Q: What is the target, and what is its site like?

A: It is a tRNA(adenine(34)) deaminase from Pseudomonadota. The site combines short stretches of helix with neighbouring loops, and the binder is a nanobody. Every structure and outcome here is a prediction, with no experimental measurement behind it.

Q: Here is the target sequence: MASVLCPRRALGVQDHPQAIWYESALAMRRLAESWGDQPYGAVLVQGSAIIGNGPSRVVKNGNPDAHAEREAIRDAVATVGAEAVRGSVLYSTSRPCYTCERAAAKAGVARMYFGPALQDAGVPGGG

And here is the starting nanobody: EVQLVESGGGLVKPGGSLRLSCAASGFTFSSYNMVWFRQAPGKEREFVSAIRRSGKIHYADSVKGRFTISRDNAKNSLYLQMNSLRAEDTAVYYCVTYTQRGRIITFYWGQGTLVTVSS

Structure prediction before any mutation:
Amino acid sequence: MASVLCPRRALGVQDHPQAIWYESALAMRRLAESWGDQPYGAVLVQGSAIIGNGPSRVVKNGNPDAHAEREAIRDAVATVGAEAVRGSVLYSTSRPCYTCERAAAKAGVARMYFGPALQDAGVPGGG
Amino acid sequence: EVQLVESGGGLVKPGGSLRLSCAASGFTFSSYNMVWFRQAPGKEREFVSAIRRSGKIHYADSVKGRFTISRDNAKNSLYLQMNSLRAEDTAVYYCVTYTQRGRIITFYWGQGTLVTVSS
Repeated sequence: MASVLCPRRALGVQDHPQAIWYESALAMRRLAESWGDQPYGAVLVQGSAIIGNGPSRVVKNGNPDAHAEREAIRDAVATVGAEAVRGSVLYSTSRPCYTCERAAAKAGVARMYFGPALQDAGVPGGG
Repeated sequence: EVQLVESGGGLVKPGGSLRLSCAASGFTFSSYNMVWFRQAPGKEREFVSAIRRSGKIHYADSVKGRFTISRDNAKNSLYLQMNSLRAEDTAVYYCVTYTQRGRIITFYWGQGTLVTVSS
């Protein structure tokens, strides 16, 4: 019963996780692996478009904070601006770590999915 | 304490060759991945090459075919053979290793050795 009386967009607000976005995260993982980096990849999606690509650059950049998830967010901010990142959905090849989840929360990412089963990591927690 | 000491830098003409060495101490060298980074004046650090403890090797696209990384576990030493050098290879080259605990990585950097490629 999709009644007019309930919040109309409540059940349709969620992006169903889509395998095509996870496959894009896998492509980012393969890119990271080609550099000898950690085998992680992520993408940030807004609507029907990838707005940020995130291969792990931890080893490539000599930067312990350059996890795939954070690289996807950084790339998205550089590409579309911080404002446009709000409400986006993160797809990662692995469960986002605590610090990656905090970065996603600060950026206004709305949801996170990971792994080939498209597990729902939920709304990024700030704390 | 982890110590990494680079040597072998110098001035070389374009097209020339140079071999860098890194003497490592304070850790079990054979158990760690080793990396070369470089930093040109006014630019960010750039990955050059890595050799894993397994022996698996990776190169940046800009140096593939010209540079060869190797390690000698008996001598606790890391090497970078640089051939066909170009002006854009001018940089301070750093020997690097890292520890890993899950997804947390801590980097240890040498002080660097300067390579200048100039006609």

Where do they meet?

A: With each chain numbered sequentially, rather than by an antibody scheme, the site lies around target Glu33 to Tyr40, Val58 to Glu69 and Ser94 to Cys97. The binder meets it with framework Phe37 and Phe47, CDR2 Arg52 and His58, and CDR3 Tyr98, Arg103, Ile105 and Phe107. Each candidate is made from, and compared with, the parent sequence, meaning the best design so far.

Q: True or false: the binder substitution Q100A changes binding very little.

A: False; predicted binding improves, and Ala100 enters the parent sequence. Gln100, in CDR3, only grazes target Gln38, and alanine makes no lasting contact. Shedding a flexible polar side chain that contributes little may help, but the contacts do not explain the gain.

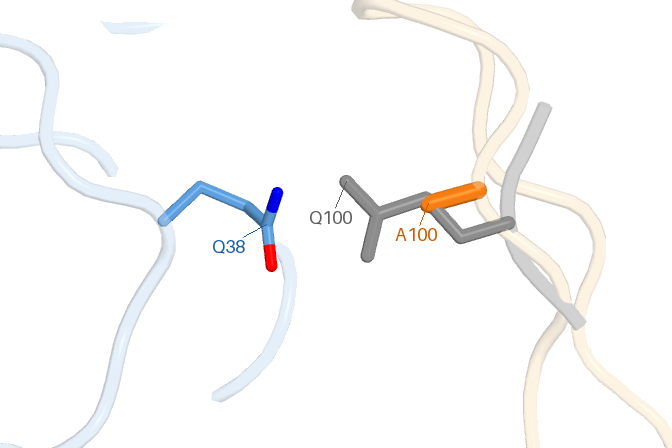
Binder Q100A beside target Gln38, with the old side chain in gray, the new one in orange and the target in blue. Throughout, dashed lines are the polar contacts of just the one model drawn; a bond that most other predictions lack is treated as absent in the text.

Q: What's R103F likely to do to binding?

A: Likely diminish it greatly, so Arg103 stays. This CDR3 arginine lies against target Tyr40, forms a salt bridge with Glu69, hydrogen-bonds to the backbone of Arg95 and uses its own backbone to bond to His67. With phenylalanine, the binder has no reliable placement. The probable cause is that a neutral hydrocarbon ring supplies neither the charge nor the side-chain hydrogen bonds.

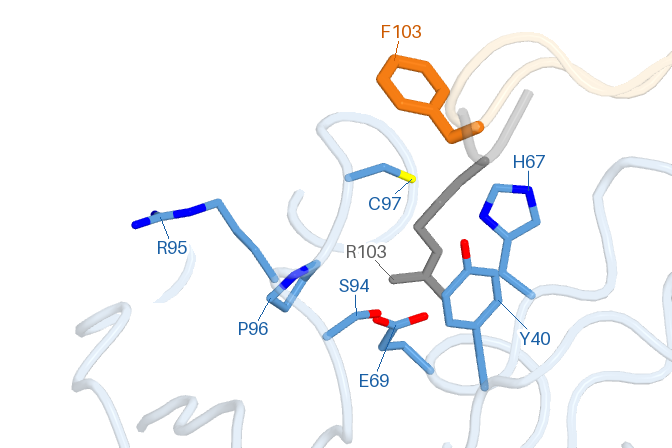
Binder R103F among target residues including Tyr40, His67, Glu69 and Arg95.

Q: Would R103H strengthen how the binder grips the target?

A: No, the modelled grip weakens, and the parent sequence stands. His103 keeps the backbone bond to target His67 and rests against His67 and Cys97, but loses the links to Tyr40, Glu69 and Arg95. Shorter and usually uncharged, histidine seems unable to reach arginine's partners.

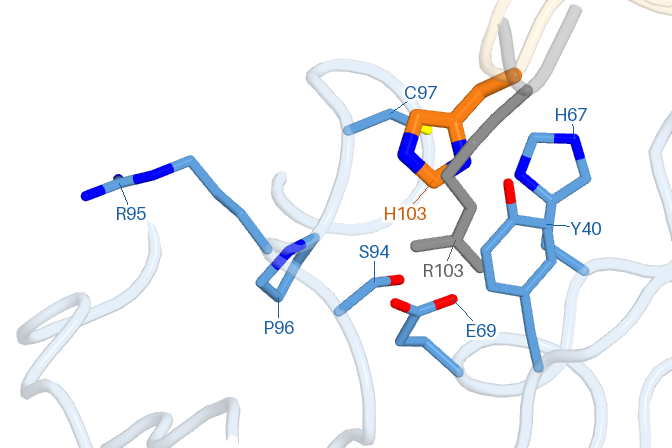
Binder R103H with target Tyr40, His67, Glu69 and Cys97 nearby.

Q: True or false: compared with the parent sequence, I105L/F107L makes little difference.

A: False; computed binding deteriorates sharply, and neither is kept. In CDR3, Ile105 sits against target Gln38, Val58 and Pro64, while Phe107 covers Val58, Gly62, Asn63 and Pro64. The candidate yields no trustworthy complex. Leucine is also hydrophobic, so shape probably matters here, although the loss cannot be assigned to either position.

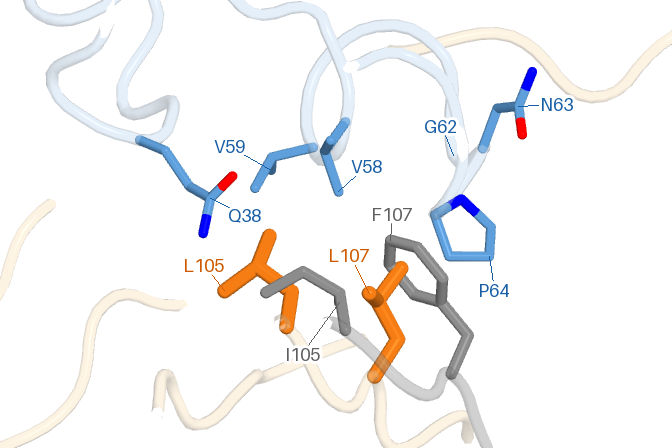
Binder I105L/F107L by target Gln38, Val58, Gly62 and Pro64.

Q: What's I105L/F107Q likely to do?

A: Likely reduce binding a great deal, so it is set aside. Again the binder's position is uncertain. Polar, flexible glutamine may be a poor replacement for a ring spread over target Val58 and Pro64, but both pairs share I105L, which could also be responsible.

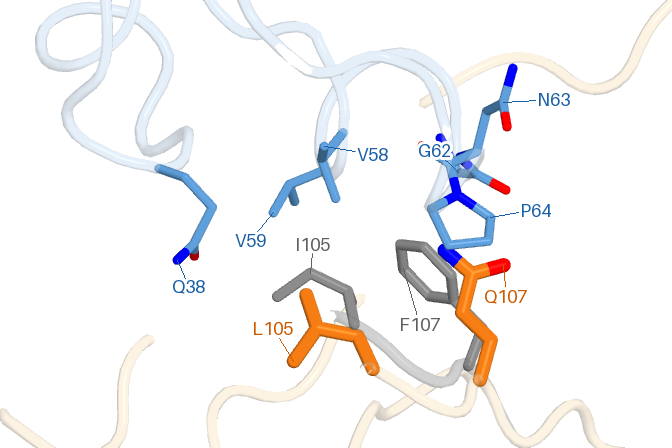
Binder I105L/F107Q, laid onto the parent's pose, near target Gln38, Val58 and Pro64.

Q: Would H58Y tighten the grip?

A: Yes, it strengthens predicted binding, and Tyr58 joins Ala100 in the parent sequence. In CDR2, His58 contacts target Trp35 and Gly36 and hydrogen-bonds to the Gly36 backbone. Tyrosine gives up that bond but extends the packing to Ser34. Broader coverage of this helix end by a larger ring appears to be worth more than the bond.

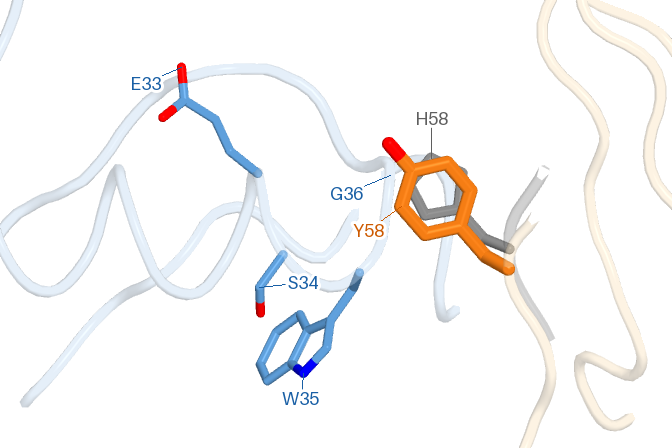
Binder H58Y next to target Glu33, Ser34, Trp35 and Gly36.

Q: True or false: Y58L/A100Q leaves binding much as it is.

A: False; binding is expected to fall steeply, so Tyr58 and Ala100 remain. No dependable binding arrangement emerges. The pair takes the ring away from target Ser34, Trp35 and Gly36 and restores the less favored glutamine. Since the starting design docks with Gln100, leucine is the stronger suspect, though its effect is not isolated.

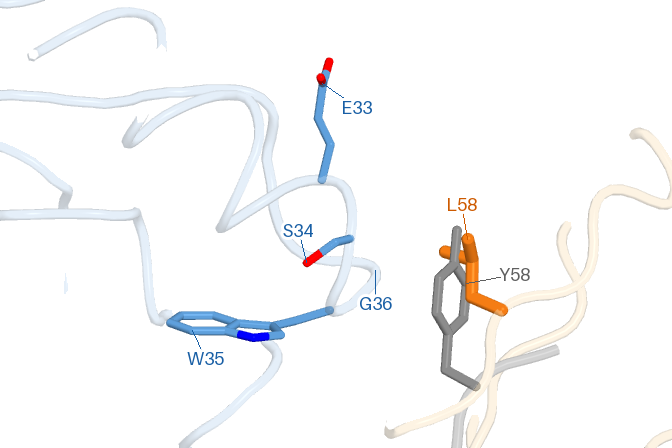
Binder Y58L alongside target Glu33 through Gly36.

Q: What is Y98D likely to do to binding?

A: Likely weaken it severely, and Tyr98 is retained. This CDR3 tyrosine leans on target Val59, whereas the aspartate candidate cannot be placed with confidence. A short, charged side chain presumably offers valine little nonpolar surface and is costly to remove from water.

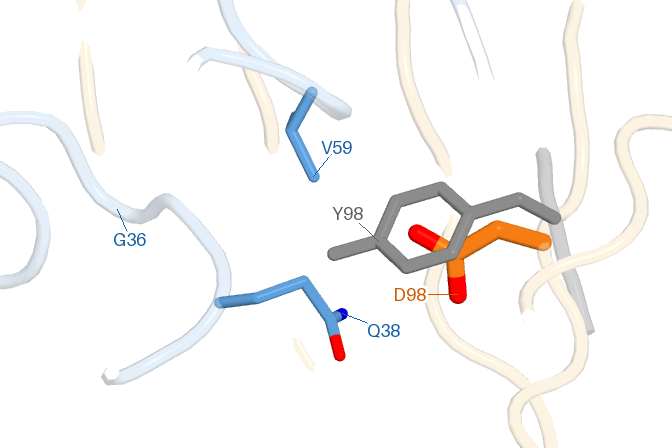
Binder Y98D with target Gly36, Gln38 and Val59.

Q: Would Y58I give a firmer hold?

A: No, the computed hold is far weaker, so tyrosine stays. Ile58 still touches target Trp35 and Gly36 but misses Ser34, and binder Arg52 loses its hydrogen bond to the backbone of target Asp37. This suggests that the patch suits a broad, flat ring better than a branched aliphatic group.

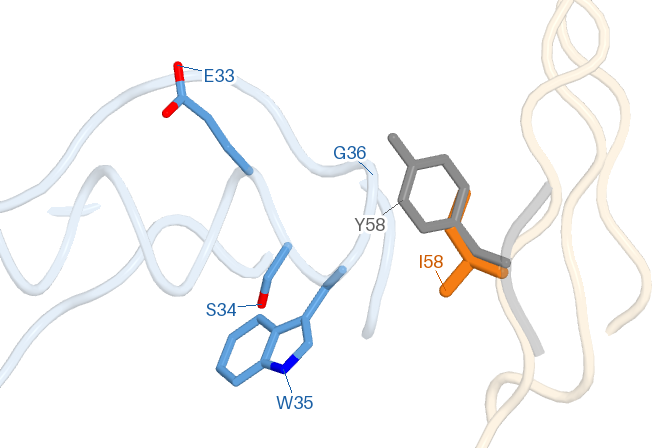
Binder Y58I facing target Ser34, Trp35 and Gly36.

Q: True or false: Y98I/R103L hardly alters binding.

A: False; predicted binding is much poorer, and the pair is dropped. There is no reliable complex from which to read new contacts. Isoleucine removes the ring on target Val59, and leucine cannot form a salt bridge with target Glu69. Either change, or both, could account for the loss.

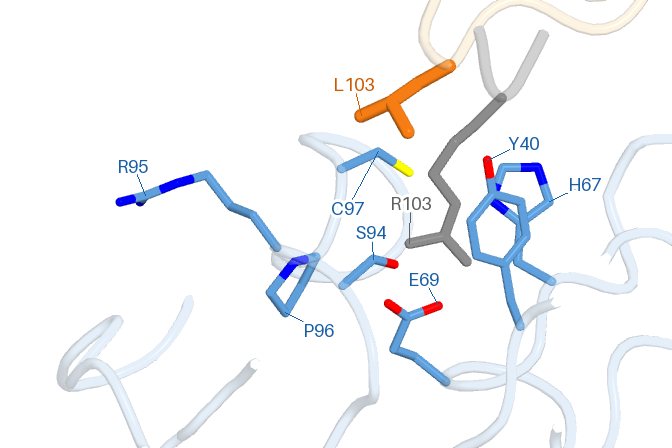
Binder R103L amid target Tyr40, His67, Glu69 and Arg95.

Q: What's the likely effect of R52K/Y58L?

A: Likely a large loss of binding, leaving the parent sequence unchanged. In CDR2, Arg52 rests on target Gly36 and hydrogen-bonds to the backbones of Gly36 and Asp37. Here Lys52 holds no stable contact, while Leu58 keeps Gly36 but loses Ser34 and Trp35. Both substitutions disturb the same patch, so their shares cannot be separated.

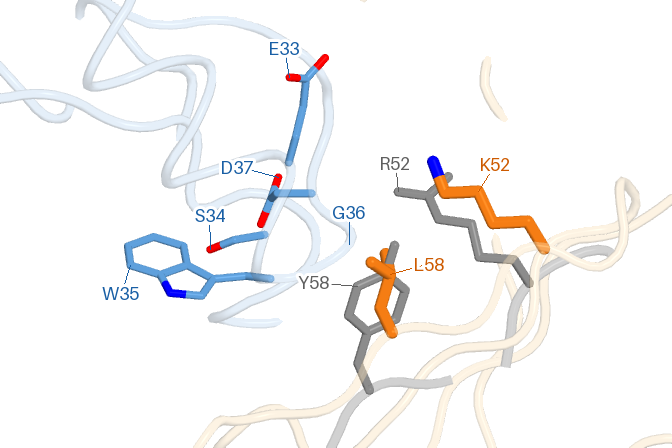
Binder R52K/Y58L along target Glu33 through Asp37.

Q: Would F107Y strengthen the grip?

A: No, it is predicted to weaken it greatly, so Phe107 stays. Only a hydroxyl is added, yet the binder no longer settles into a convincing position. Phenylalanine's seat against target Val58 and the Gly62 to Pro64 loop may lack room or a bonding partner for that group.

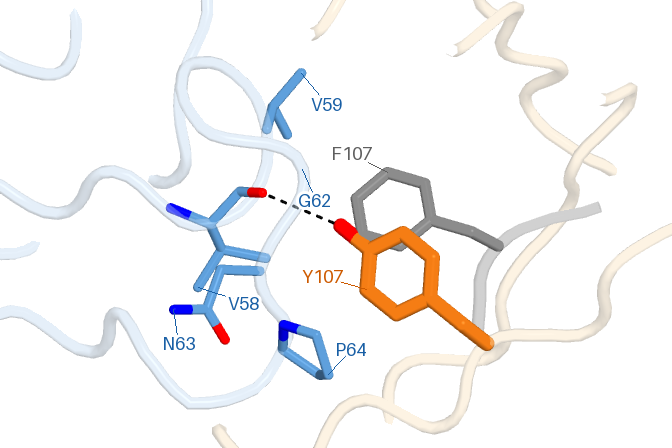
Binder F107Y beside target Val58, Val59 and Gly62 through Pro64.

Q: True or false: Y98N/R101Y has little effect on binding.

A: False; modelled binding drops heavily, and neither is carried forward. The docking becomes uncertain. Binder Arg101, in CDR3, has no persistent target contact, while Tyr98 covers target Val59. Losing that ring would fit the Y98D result, but Tyr101 might also disturb the loop.

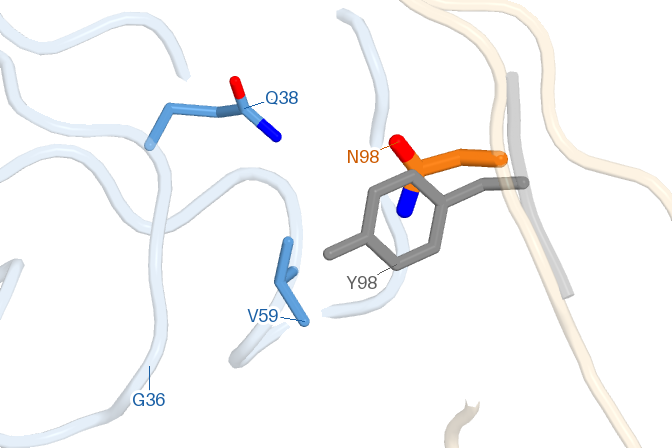
Binder Y98N near target Gly36, Gln38 and Val59.

Q: What's R52T/R103Y likely to do?

A: Likely diminish binding substantially, so the parent sequence holds. Thr52 loses arginine's contacts with target Gly36 and Asp37, perhaps because it is too short. Tyr103 behaves like His103, keeping the backbone bond to target His67 and lying against His67 and Cys97 while losing Tyr40, Glu69 and Arg95. Both sets of losses plausibly contribute.

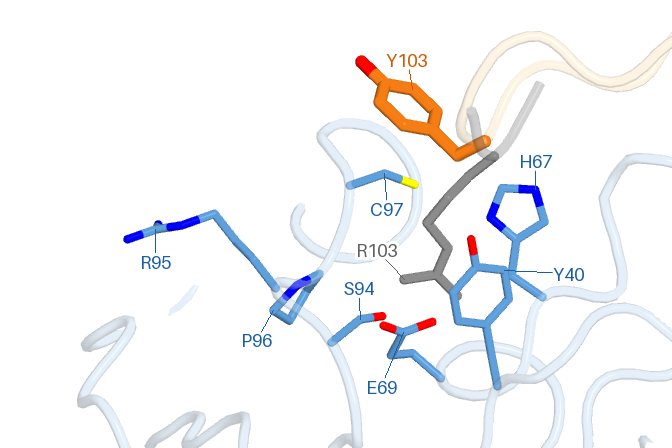
Binder R103Y among target Tyr40, His67, Glu69 and Cys97.

Q: Would R52K/I105V improve the hold on the target?

A: Yes, predicted binding strengthens, and both enter the parent sequence. Lys52 touches target Gly36 and bonds to its backbone, though not to Asp37. Val105 retains target Gln38 and Val58 but lets go of Pro64. These contacts do not explain the gain, and neither substitution can take sole credit. Valine does preserve isoleucine's branching near the backbone. Lysine also engages Gly36 here, unlike in the Leu58 candidate, which hints that it depends on Tyr58.

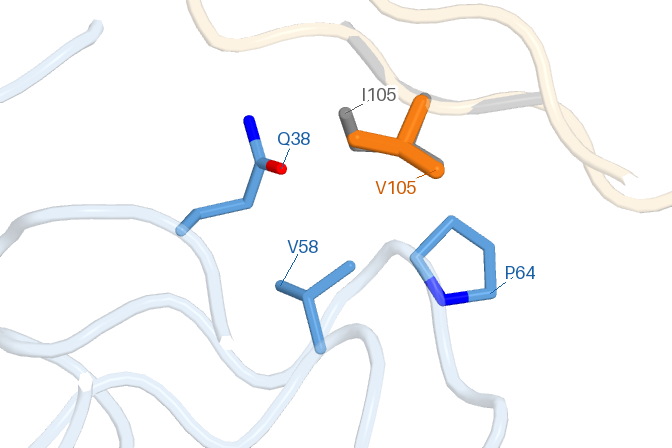
Binder I105V with target Gln38, Val58 and Pro64.

Q: True or false: V105E changes binding very little.

A: False; computed binding deteriorates badly, and Val105 is kept. Glutamate leaves target Gln38 and Val58 and merely brushes Pro64, while binder Ile104 takes over those lost contacts. Binder Arg103 trades its backbone bond to target His67 for a different hydrogen bond to that residue, and loses its bond to the Arg95 backbone. A charge at this partly nonpolar spot seems to shift CDR3.

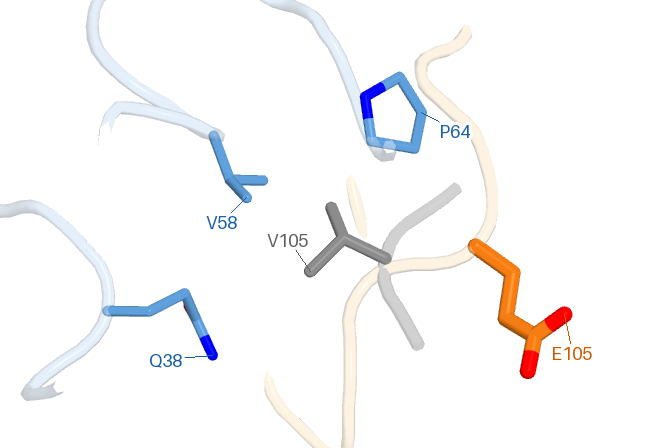
Binder V105E near target Gln38, Val58 and Pro64.

Q: Which candidate ranks best overall?

A: The one carrying R52K/H58Y/Q100A/I105V. It is predicted to bind far better than the start, and its interface is modelled with confidence. Its sequence is: EVQLVESGGGLVKPGGSLRLSCAASGFTFSSYNMVWFRQAPGKEREFVSAIKRSGKIYYADSVKGRFTISRDNAKNSLYLQMNSLRAEDTAVYYCVTYTARGRIVTFYWGQGTLVTVSS

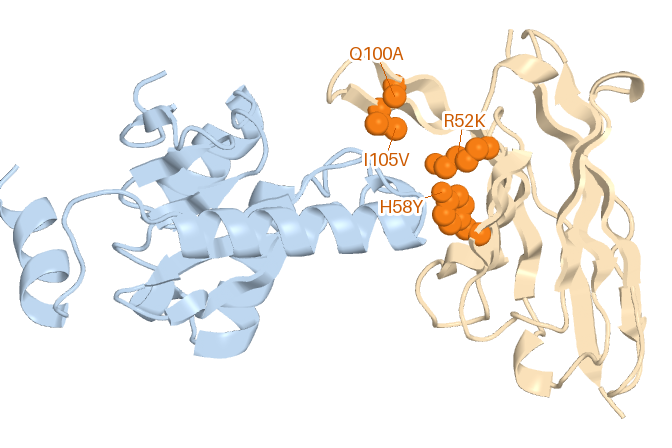
The whole final complex, with the target in pale blue, the binder in pale orange and the side chains changed by R52K/H58Y/Q100A/I105V as orange spheres.

Q: So what does this target want from a binder?

A: The predictions favor a charged anchor supported by closely fitting rings. The anchor is binder Arg103, which pairs with target Glu69, lies on Tyr40 and hydrogen-bonds with His67, Ser94 and Arg95. The rings are binder Tyr58 over target Ser34 to Gly36, binder Tyr98 on target Val59, and binder Phe107 across target Val58, Val59 and Gly62 to Pro64. Framework Phe37 and Phe47 add packing around target Lys60, though no candidate varies them.

Around these, the predictions favor a small, branched hydrophobic residue at binder position 105 and a long, positive one at 52 that reaches the target Gly36 backbone, with valine and lysine ranking best as a pair. Alanine is preferred to glutamine at 100. They argue against neutral replacements for Arg103, aliphatic residues at 58, negative charge at 98 or 105, and even an added hydroxyl on Phe107.